# Reshaping a nanobody against a Shimia DUF1127 protein

The starting design is a nanobody of 125 residues, modelled against a DUF1127 domain-containing protein from an unclassified Shimia.

Target, possibly one domain of the full protein: MAYAANSAPVAAPKASGFSAFIANLAERLRQYRVYRETYNELSALSDRELNDLGLSRSMIRRLAIEASQDA

Starting nanobody: QVQLQESGGGTVQPGGSLKLSCSAAPEITSRIKLMGWFRQAPGQEREFVAGIQKYLGGTYYADSVKGRFTISRDNAMNAVYLQMNSVKAEDTAVYYCAAVTSWRSLRDPSNADYWGQGTQVTVSS

This is the structural model for those sequences.
């Protein structure tokens, strides 16, 4: 007897609770990556370069948080 | 192929007001860190006018426009606006929108990665 020799069709695309958890974690990791990249770029600027952007060194963390939440 | 598009230019009387707009093409909006405005009068070098950071909304202005012009951005899009108040004859110029995709100041025009084609502003009585 030959049933379709192919394995069972791919299961439903996601289980709601577990898939939502994984998607949330992935989003948090992406946001953290944007935060670190932005923080590092701004931290590498001189005080003069920061002032030319309307920033002080104390504002770098806040800007990086904002950039991570927009991305 | 236009990446930045200015609008709102025209003729205005001295002491009047005008608002310029610049929108970024969707394909570049995620890369933009800073946007702003330059201007060029006939026979003059291109001059920085105003710049704005995308996220904290920090603004910076040329001394010649400080207190008269206000730069802002749209929350929903990577667009910027230049509100020109108390305009003077010396404000007559072609106004260019510019965008930078790295954390570099617009005060140096060589840092700009994208430029608009310009919009004419004429202040005349």
């Amino acid at each position: 007897m030959a049933y379709a020799a192919n394995s069972a069709p791919v299961a439903a695309p996601k289980a709601s609770g577990f898939s939502a958890f994984i998607a949330n974690l992935a989003e948090r990791l992406r946001q953290y990556r944007v935060y670190r990249e932005t923080y590092n770029e701004l931290s590498a600027l001189s005080d003069r370069e920061l002032n030319d952007l309307g920033l002080s060194r104390s504002m770098i963390r806040r800007l990086a948080i904002e950039a991570s939440q927009d991305a | 192929q236009v990446q930045l598009q200015e609008s709102g230019g025209g003729t205005v009387q001295p002491g009047g007001s005008l608002k310029l707009s610049c929108s970024a093409a969707p394909e570049i909006t995620s890369r933009i860190k800073l946007m702003g405005w330059f201007r060029q009068a006939p026979g003059q070098e291109r001059e920085f006018v105003a710049g704005i950071q995308k996220y904290l909304g920090g603004t910076y202005y040329a001394d010649s426009v400080k207190g008269r012009f206000t730069i802002s951005r749209d929350n929903a899009m990577n667009a910027v606006y230049l509100q020109m108040n108390s305009v003077k004859a010396e404000d007559t110029a072609v106004y260019y929108c510019a965008a930078v995709t790295s954390w570099r100041s617009l005060r140096d025009p060589s840092n700009a990665d994208y430029w608009g084609q310009g919009t004419q502003v004429t202040v005349s009585s």

We number residues sequentially along each chain, without an antibody scheme. All structures and outcomes here come from computational prediction, and real binding may differ.

The binder's CDR2 lies along a target helix. Its Leu56 rests on Met59, Arg62, Leu63 and Glu66, its Tyr55 covers Leu63, Glu66, Ala67 and Asp70, and its Lys54 forms a salt bridge with Asp70. The target's Leu53 is surrounded by the binder's Leu34, Tyr60 and Trp103, while the binder's Gln53 hydrogen-bonds to its backbone. In CDR3, Trp103 also reaches the target's Thr38, Glu41, Leu42 and Leu63, and Ser105 hydrogen-bonds to the backbone of Asp52.

Each variant is compared with the parent sequence, meaning the best design so far. Replacements always refer to the binder.

## K54R and L56N

With K54R and L56N, predicted binding is reduced. Arg54 keeps the salt bridge to the target's Asp70, but Asn56 only grazes Met59, Leu63 and Glu66, where leucine sat snugly. Lost nonpolar contact is a plausible cost in this setting, and we keep the starting design.

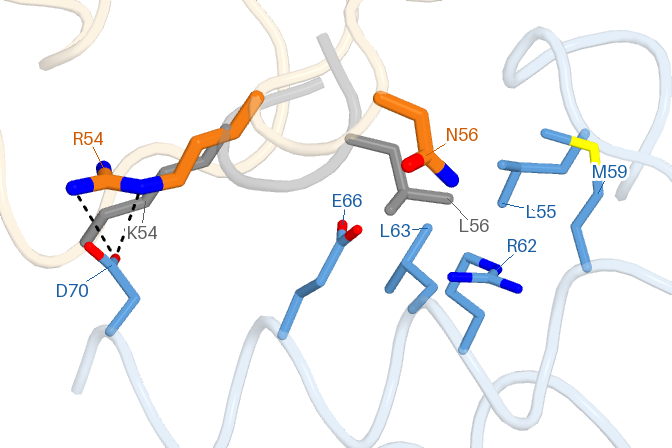
L56N and K54R, with old side chains in gray, new ones in orange and target residues, including Met59, Leu63 and Asp70, in blue. Each close-up shows one of several predicted models, with close polar atoms joined by dashes; the text counts only contacts that most of the models share.

## L56N and G58L

Pairing L56N with G58L gives a large predicted loss. Leu56 gives up its hydrophobic side chain, while Gly58, which had no stable target contact, acquires one. The variant has no reliable placement, so we cannot see which change is responsible.

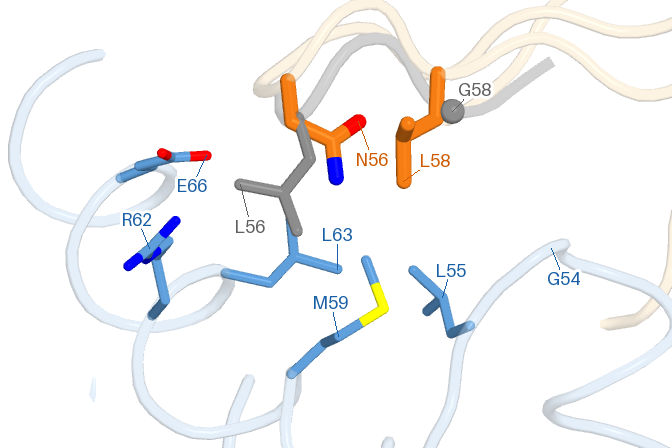
L56N and G58L beside the target's Gly54, Leu55, Met59 and Leu63.

## K54R and L56W

The variant carrying K54R and L56W is predicted to bind worse. Arg54 makes no lasting contact with the target, so the Asp70 salt bridge is gone. Trp56 retains only Leu63 among leucine's partners, and the binder's Trp103 comes away from Leu53. The bulky ring may disturb how the loops sit.

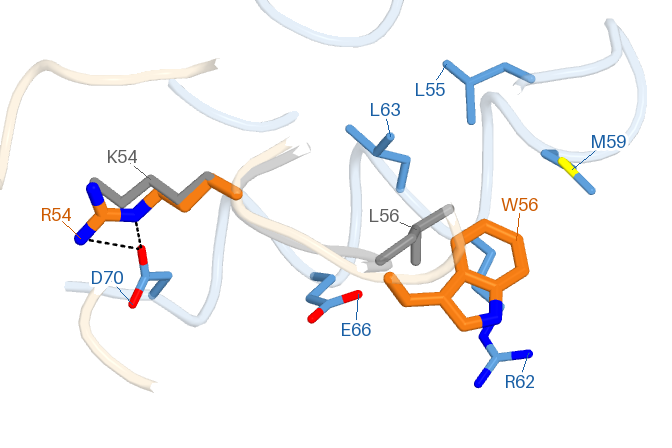
L56W and K54R near the target's Met59, Leu63, Glu66 and Asp70.

## L56N and R104K

Combining L56N and R104K is computed to be unfavorable. Arg104 only brushed the target's Glu49 and Leu53, and lysine preserves its charge. That makes the loss of Leu56's helix contacts the likelier cause, though the pose is too uncertain to check.

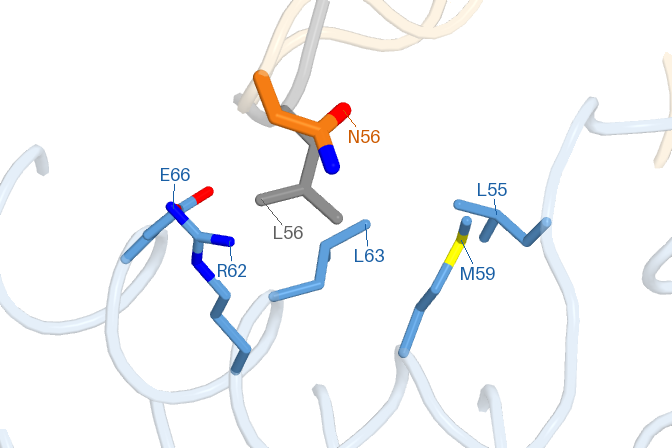
L56N facing the target's Met59, Arg62, Leu63 and Glu66.

## Y55F and S105R

After Y55F and S105R, the modelled interface deteriorates sharply. Phenylalanine keeps the ring that lay along the target helix but lacks its hydroxyl. Arginine puts a long, charged chain where a small serine bonded to the target's Asp52 backbone. With no dependable pose, either could be the problem.

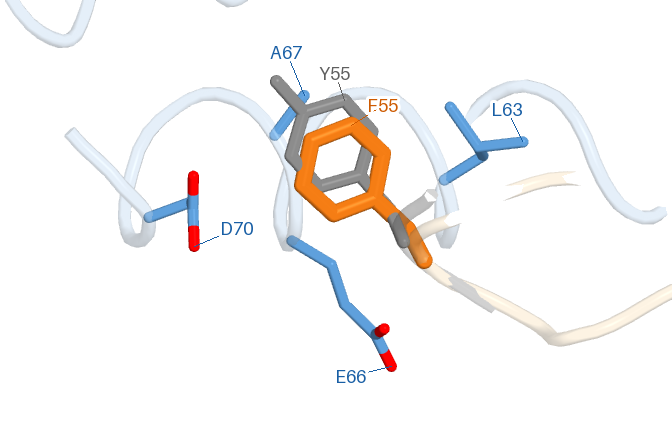
Y55F alongside the target's Leu63, Glu66, Ala67 and Asp70.

## L56A and R104H

For L56A with R104H, predicted binding is greatly reduced. Alanine offers little of the surface that leucine laid against the target helix, and histidine is shorter than Arg104 and mostly uncharged. Both may contribute, but the model settles on no clear arrangement.

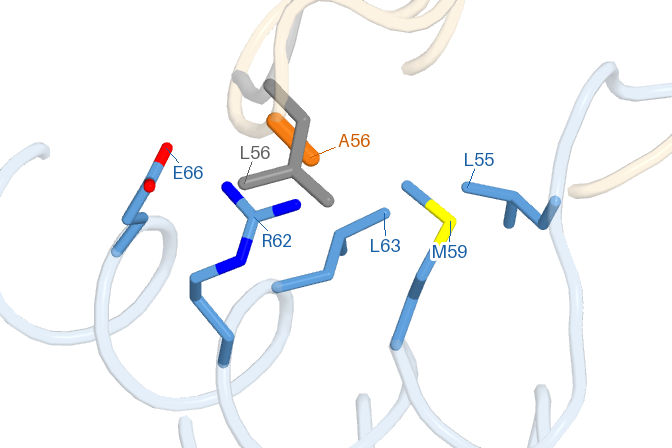
L56A opposite the target's Met59, Arg62, Leu63 and Glu66.

## K33N and R104K

K33N and R104K bring a predicted loss. Position 33 has no persistent target contact before or after, and Lys104 skims the target's Leu53 while losing arginine's faint touch on Glu49. These small differences do not really explain the result.

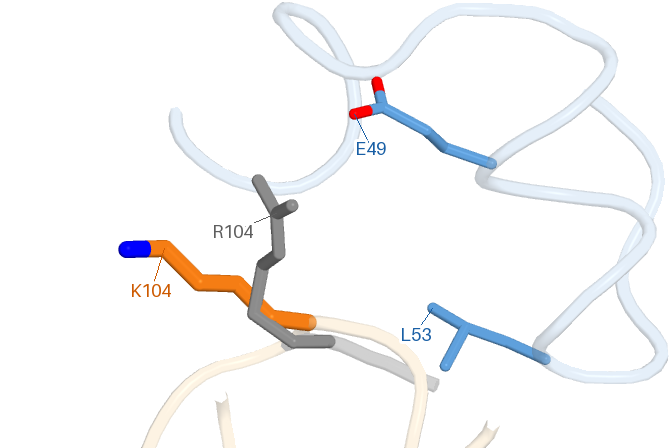
R104K near the target's Glu49 and Leu53.

## L34F and G58L

With L34F and G58L, predicted binding is improved. Phe34 presents a broader hydrophobic face to the target's Leu53, and Leu58 reaches lightly toward Gly54, Leu55 and Met59.

The neighbors rearrange too. The binder's Tyr60 takes over from Gln53 in hydrogen-bonding to the Leu53 backbone, and Trp103 gains a hydrogen bond to the target's Glu41. Meanwhile the binder's Gln53 leaves Leu55, and its Leu56 leaves Met59. The benefit may come from this reseating as a whole, and both replacements enter the parent sequence.

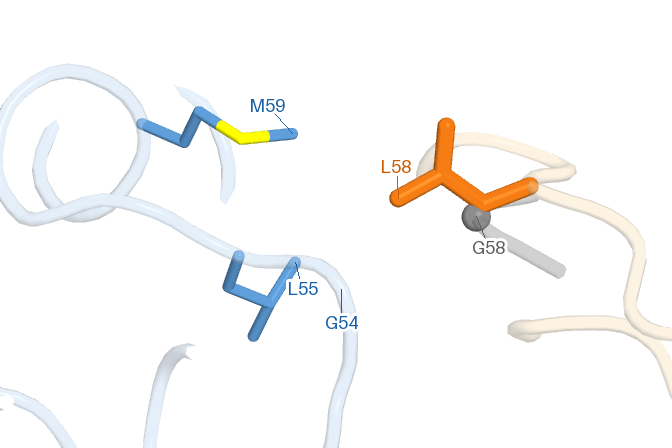
G58L next to the target's Gly54, Leu55 and Met59.

## K54N and Y60L

Introducing K54N and Y60L produces a large predicted loss. Asparagine cannot form a salt bridge with the target's Asp70, and leucine has no hydroxyl to offer the Leu53 backbone. No trustworthy pose remains, perhaps because polar anchors in separate parts of the site go together.

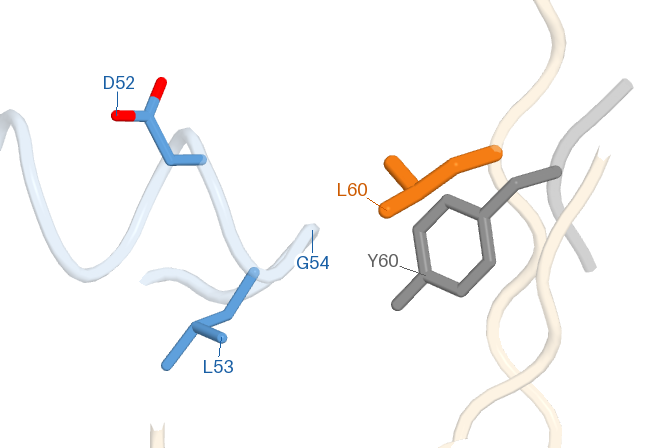
Y60L by the target's Asp52, Leu53 and Gly54.

## Y55H and L56D

The Y55H and L56D variant is predicted to bind far worse, and its placement is uncertain. Histidine shrinks the ring that covered the target helix. Aspartate brings a negative charge to a position that rested on the target's Leu63, near Glu66, which is probably a poor chemical match.

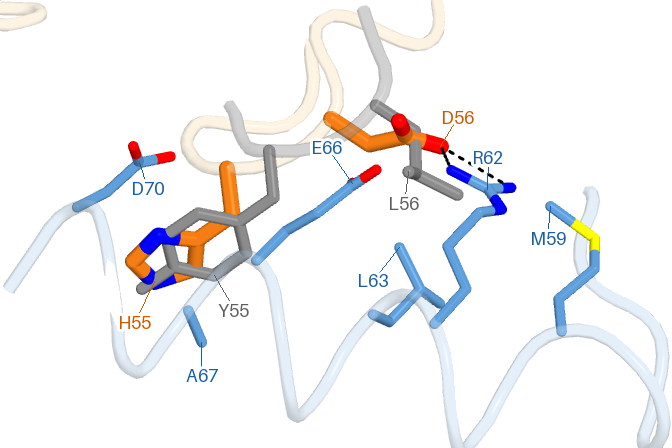
Y55H and L56D along the target's Leu63, Glu66, Ala67 and Asp70.

## L58F and S105A

L58F together with S105A is computed to be strongly unfavorable. In the parent sequence, Leu58 just reaches the target's Gly54, Leu55 and Met59, and Ser105 now only skims Asp52 and Leu53. A rigid ring might crowd the loop, or the serine hydroxyl might still matter, but there is no reliable pose to tell us.

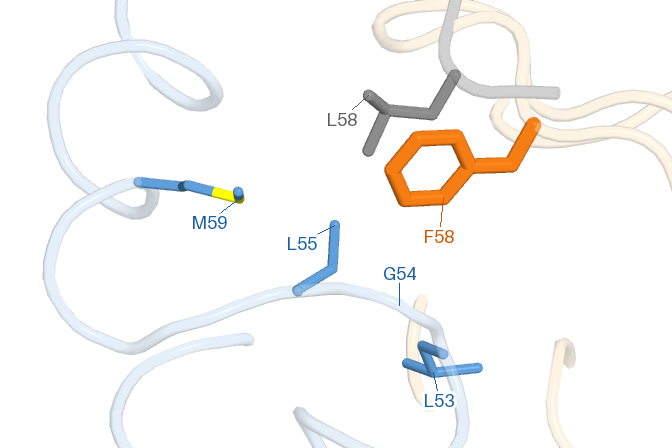
L58F near the target's Leu53, Gly54, Leu55 and Met59.

## Y60W and R104K

Predicted binding is reduced by Y60W with R104K. Trp60 lies against the target's Leu53 and Gly54 but lacks tyrosine's hydrogen bond to the backbone. Lys104 grazes Leu53 much as arginine did. The extra ring surface seems not to make up for the missing bond.

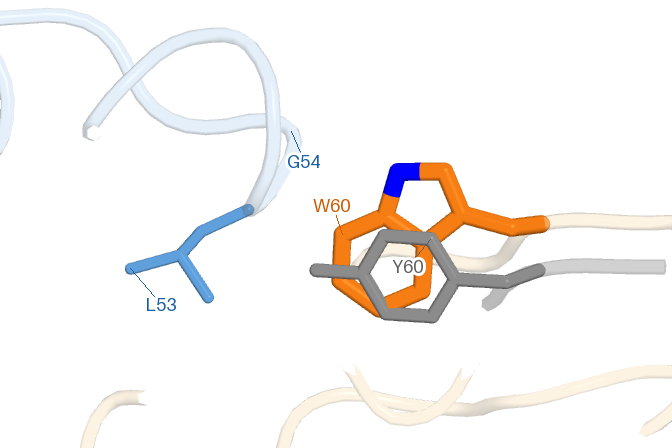
Y60W against the target's Leu53 and Gly54.

## F34W and Y60F

The modelled interface deteriorates markedly with F34W and Y60F. Trp34 still sits on the target's Leu53, but Phe60 loses both the backbone bond and the packing there, keeping only a glancing contact with Gly54. This again suggests a role for the tyrosine hydroxyl, although the larger Trp34 could also displace its neighbor.

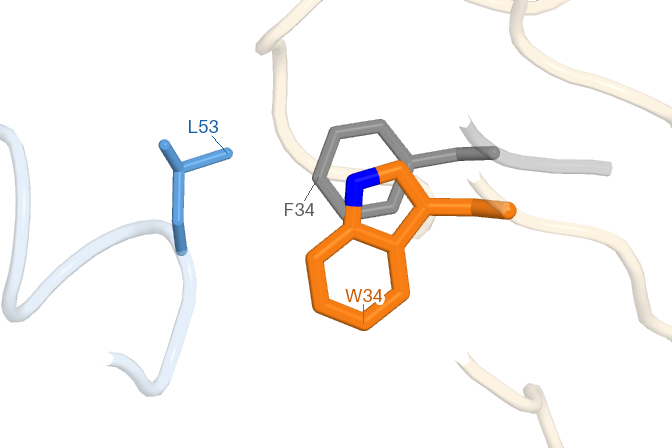
F34W beside the target's Leu53.

## F34G and L58F

A large predicted loss follows F34G and L58F. Glycine removes the side chain that covered the target's Leu53, while phenylalanine adds bulk near Gly54. A gap in one place and crowding in another could explain it, but the model cannot place this variant with confidence.

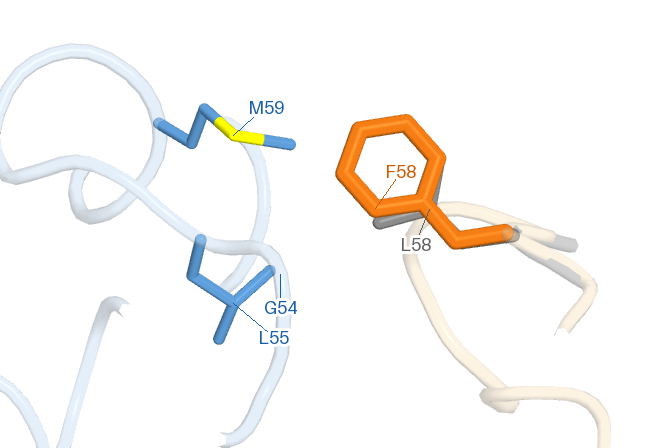
L58F with the target's Gly54, Leu55 and Met59, the variant overlaid on the earlier design's pose.

## W103M and S105Y

With W103M and S105Y, the nanobody is predicted to bind much worse, and it adopts a different pose. Met103 touches the target's Asn40 and Glu41, giving up tryptophan's hydrogen bond to Glu41 and its contact with Leu42 and Leu53. Tyr105 gains contacts with Leu45, Glu49, Asp52 and Leu53, including a hydrogen bond to Asp52. These apparently cannot compensate for losing the arrangement around tryptophan.

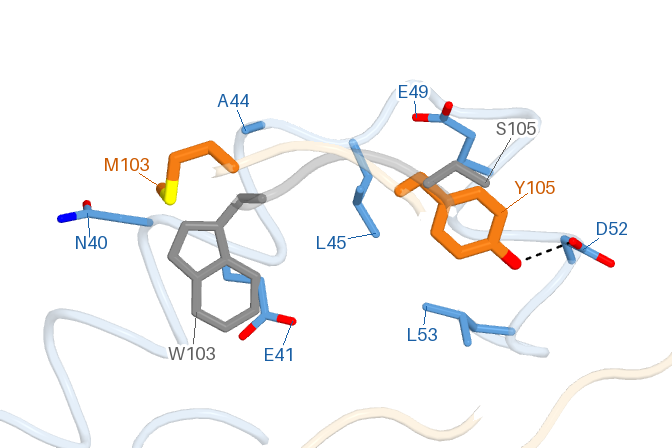
W103M and S105Y near the target's Asn40, Glu41, Leu45, Asp52 and Leu53, with the old binder overlaid on the new pose.

## K54R and L56N

On the parent sequence containing Phe34 and Leu58, K54R and L56N give a predicted gain. Arg54 maintains the salt bridge to the target's Asp70, Asn56 rests on Leu63, and the binder's Leu58 settles against Gly54.

This same pair was computed to be unfavorable in the starting design. There, Leu56 had a broad patch of helix to lose, whereas here it already leaned only on Leu63, a contact asparagine preserves. That may explain the reversal. We carry both replacements forward.

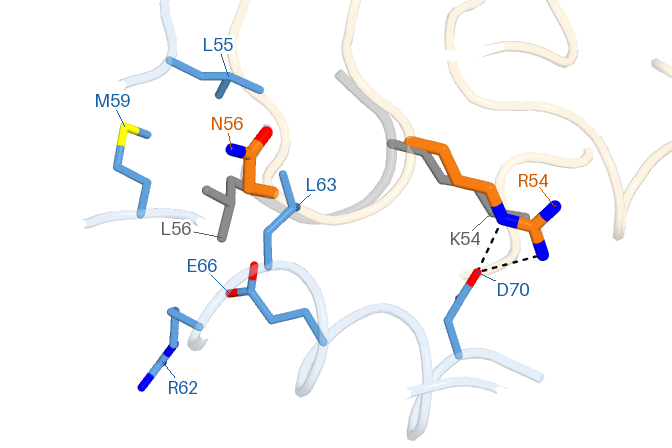
L56N and K54R beside the target's Met59, Leu63, Glu66 and Asp70.

## R54H and Y55N

R54H and Y55N leave predicted binding greatly reduced, with no well-defined pose. Histidine is a shorter, mostly neutral partner for the target's Asp70, and asparagine cannot span Leu63 through Asp70 as tyrosine did. Together they probably loosen CDR2's hold on the helix.

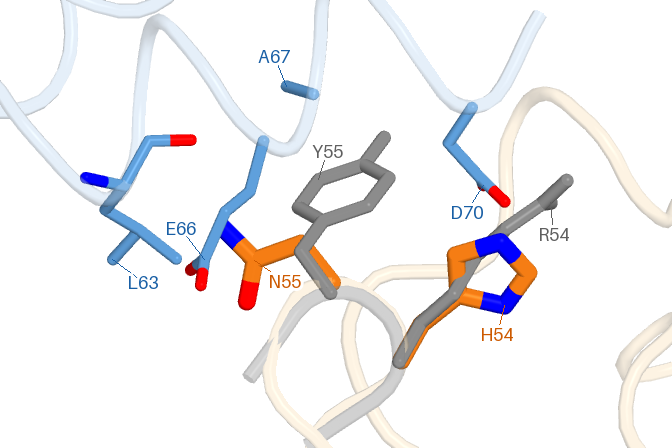
Y55N and R54H with the target's Leu63, Glu66, Ala67 and Asp70, the variant overlaid on the earlier design's pose.

## R104K and L106I

The modelled interface improves with R104K and L106I. Lys104 brushes the target's Leu53 as arginine did, and position 106 makes no sustained target contact with either side chain. The contacts offer no explanation, and R104K also appeared in variants that fared worse. Both replacements join the parent sequence.

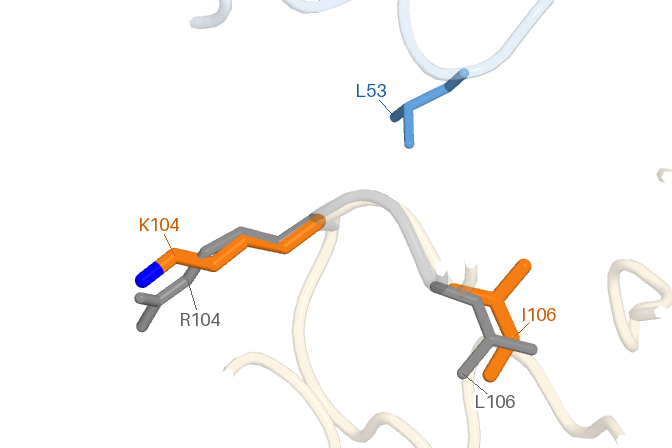
R104K and L106I shown with the target's Leu53.

## N56M and L58G

The combination of N56M and L58G is predicted to bind far worse. Met56 adds the target's Met59 to its Leu63 contact, but Gly58 no longer reaches Gly54. Leucine at position 58 may support the loop in a way that extra contact at 56 cannot replace. The parent sequence stands.

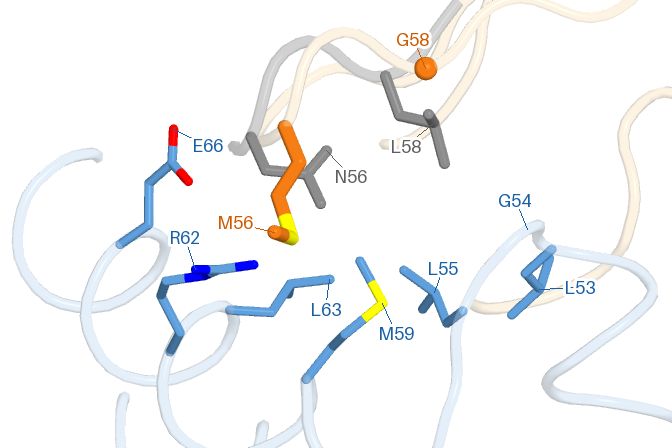
N56M and L58G near the target's Gly54, Met59 and Leu63.

## The resulting design and its target

The best design carries L34F, K54R, L56N, G58L, R104K and L106I. It is predicted to bind far better than the starting nanobody, and its interface is modelled with confidence.

Final nanobody: QVQLQESGGGTVQPGGSLKLSCSAAPEITSRIKFMGWFRQAPGQEREFVAGIQRYNGLTYYADSVKGRFTISRDNAMNAVYLQMNSVKAEDTAVYYCAAVTSWKSIRDPSNADYWGQGTQVTVSS

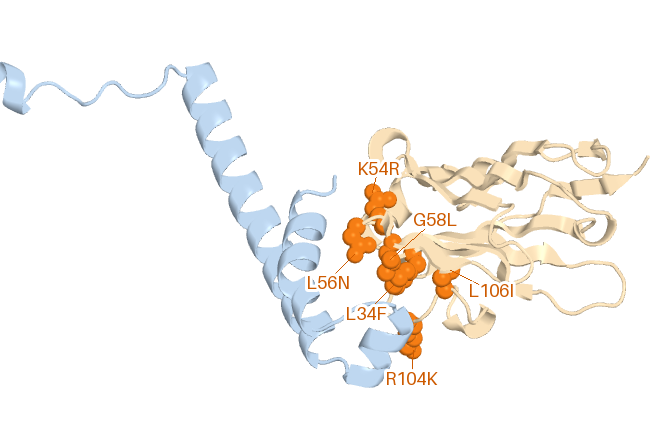
The whole final complex, with the target in pale blue, the binder in pale orange and side chains that differ from the start as orange spheres.

What does this target want? Since replacements always came in pairs, preferences at single positions remain inferences. The predictions favor enclosing the target's Leu53 with aromatic side chains: the binder's Phe34, Tyr60 and Trp103. Tyr60 also hydrogen-bonds to the Leu53 backbone, while Trp103 bonds to Glu41 and reaches Leu42 and Leu63.

Along the target helix, they favor tyrosine at binder position 55 and a long, positive side chain at 54 facing Asp70, which also hydrogen-bonds with the binder's framework Asn75. Leucine suits position 58, against the target's Gly54. Position 56 depends on context, with asparagine on the target's Leu63 favored only once Phe34 and Leu58 are present, and alongside Arg54.

The predictions argue against removing the charge at binder position 54, replacing Tyr55, Tyr60 or Trp103, placing an acid at 56, or putting phenylalanine at 58. Above all, they favor keeping the hold on both the target's Leu53 and its Leu63 to Asp70 stretch over trading either for new contacts nearby.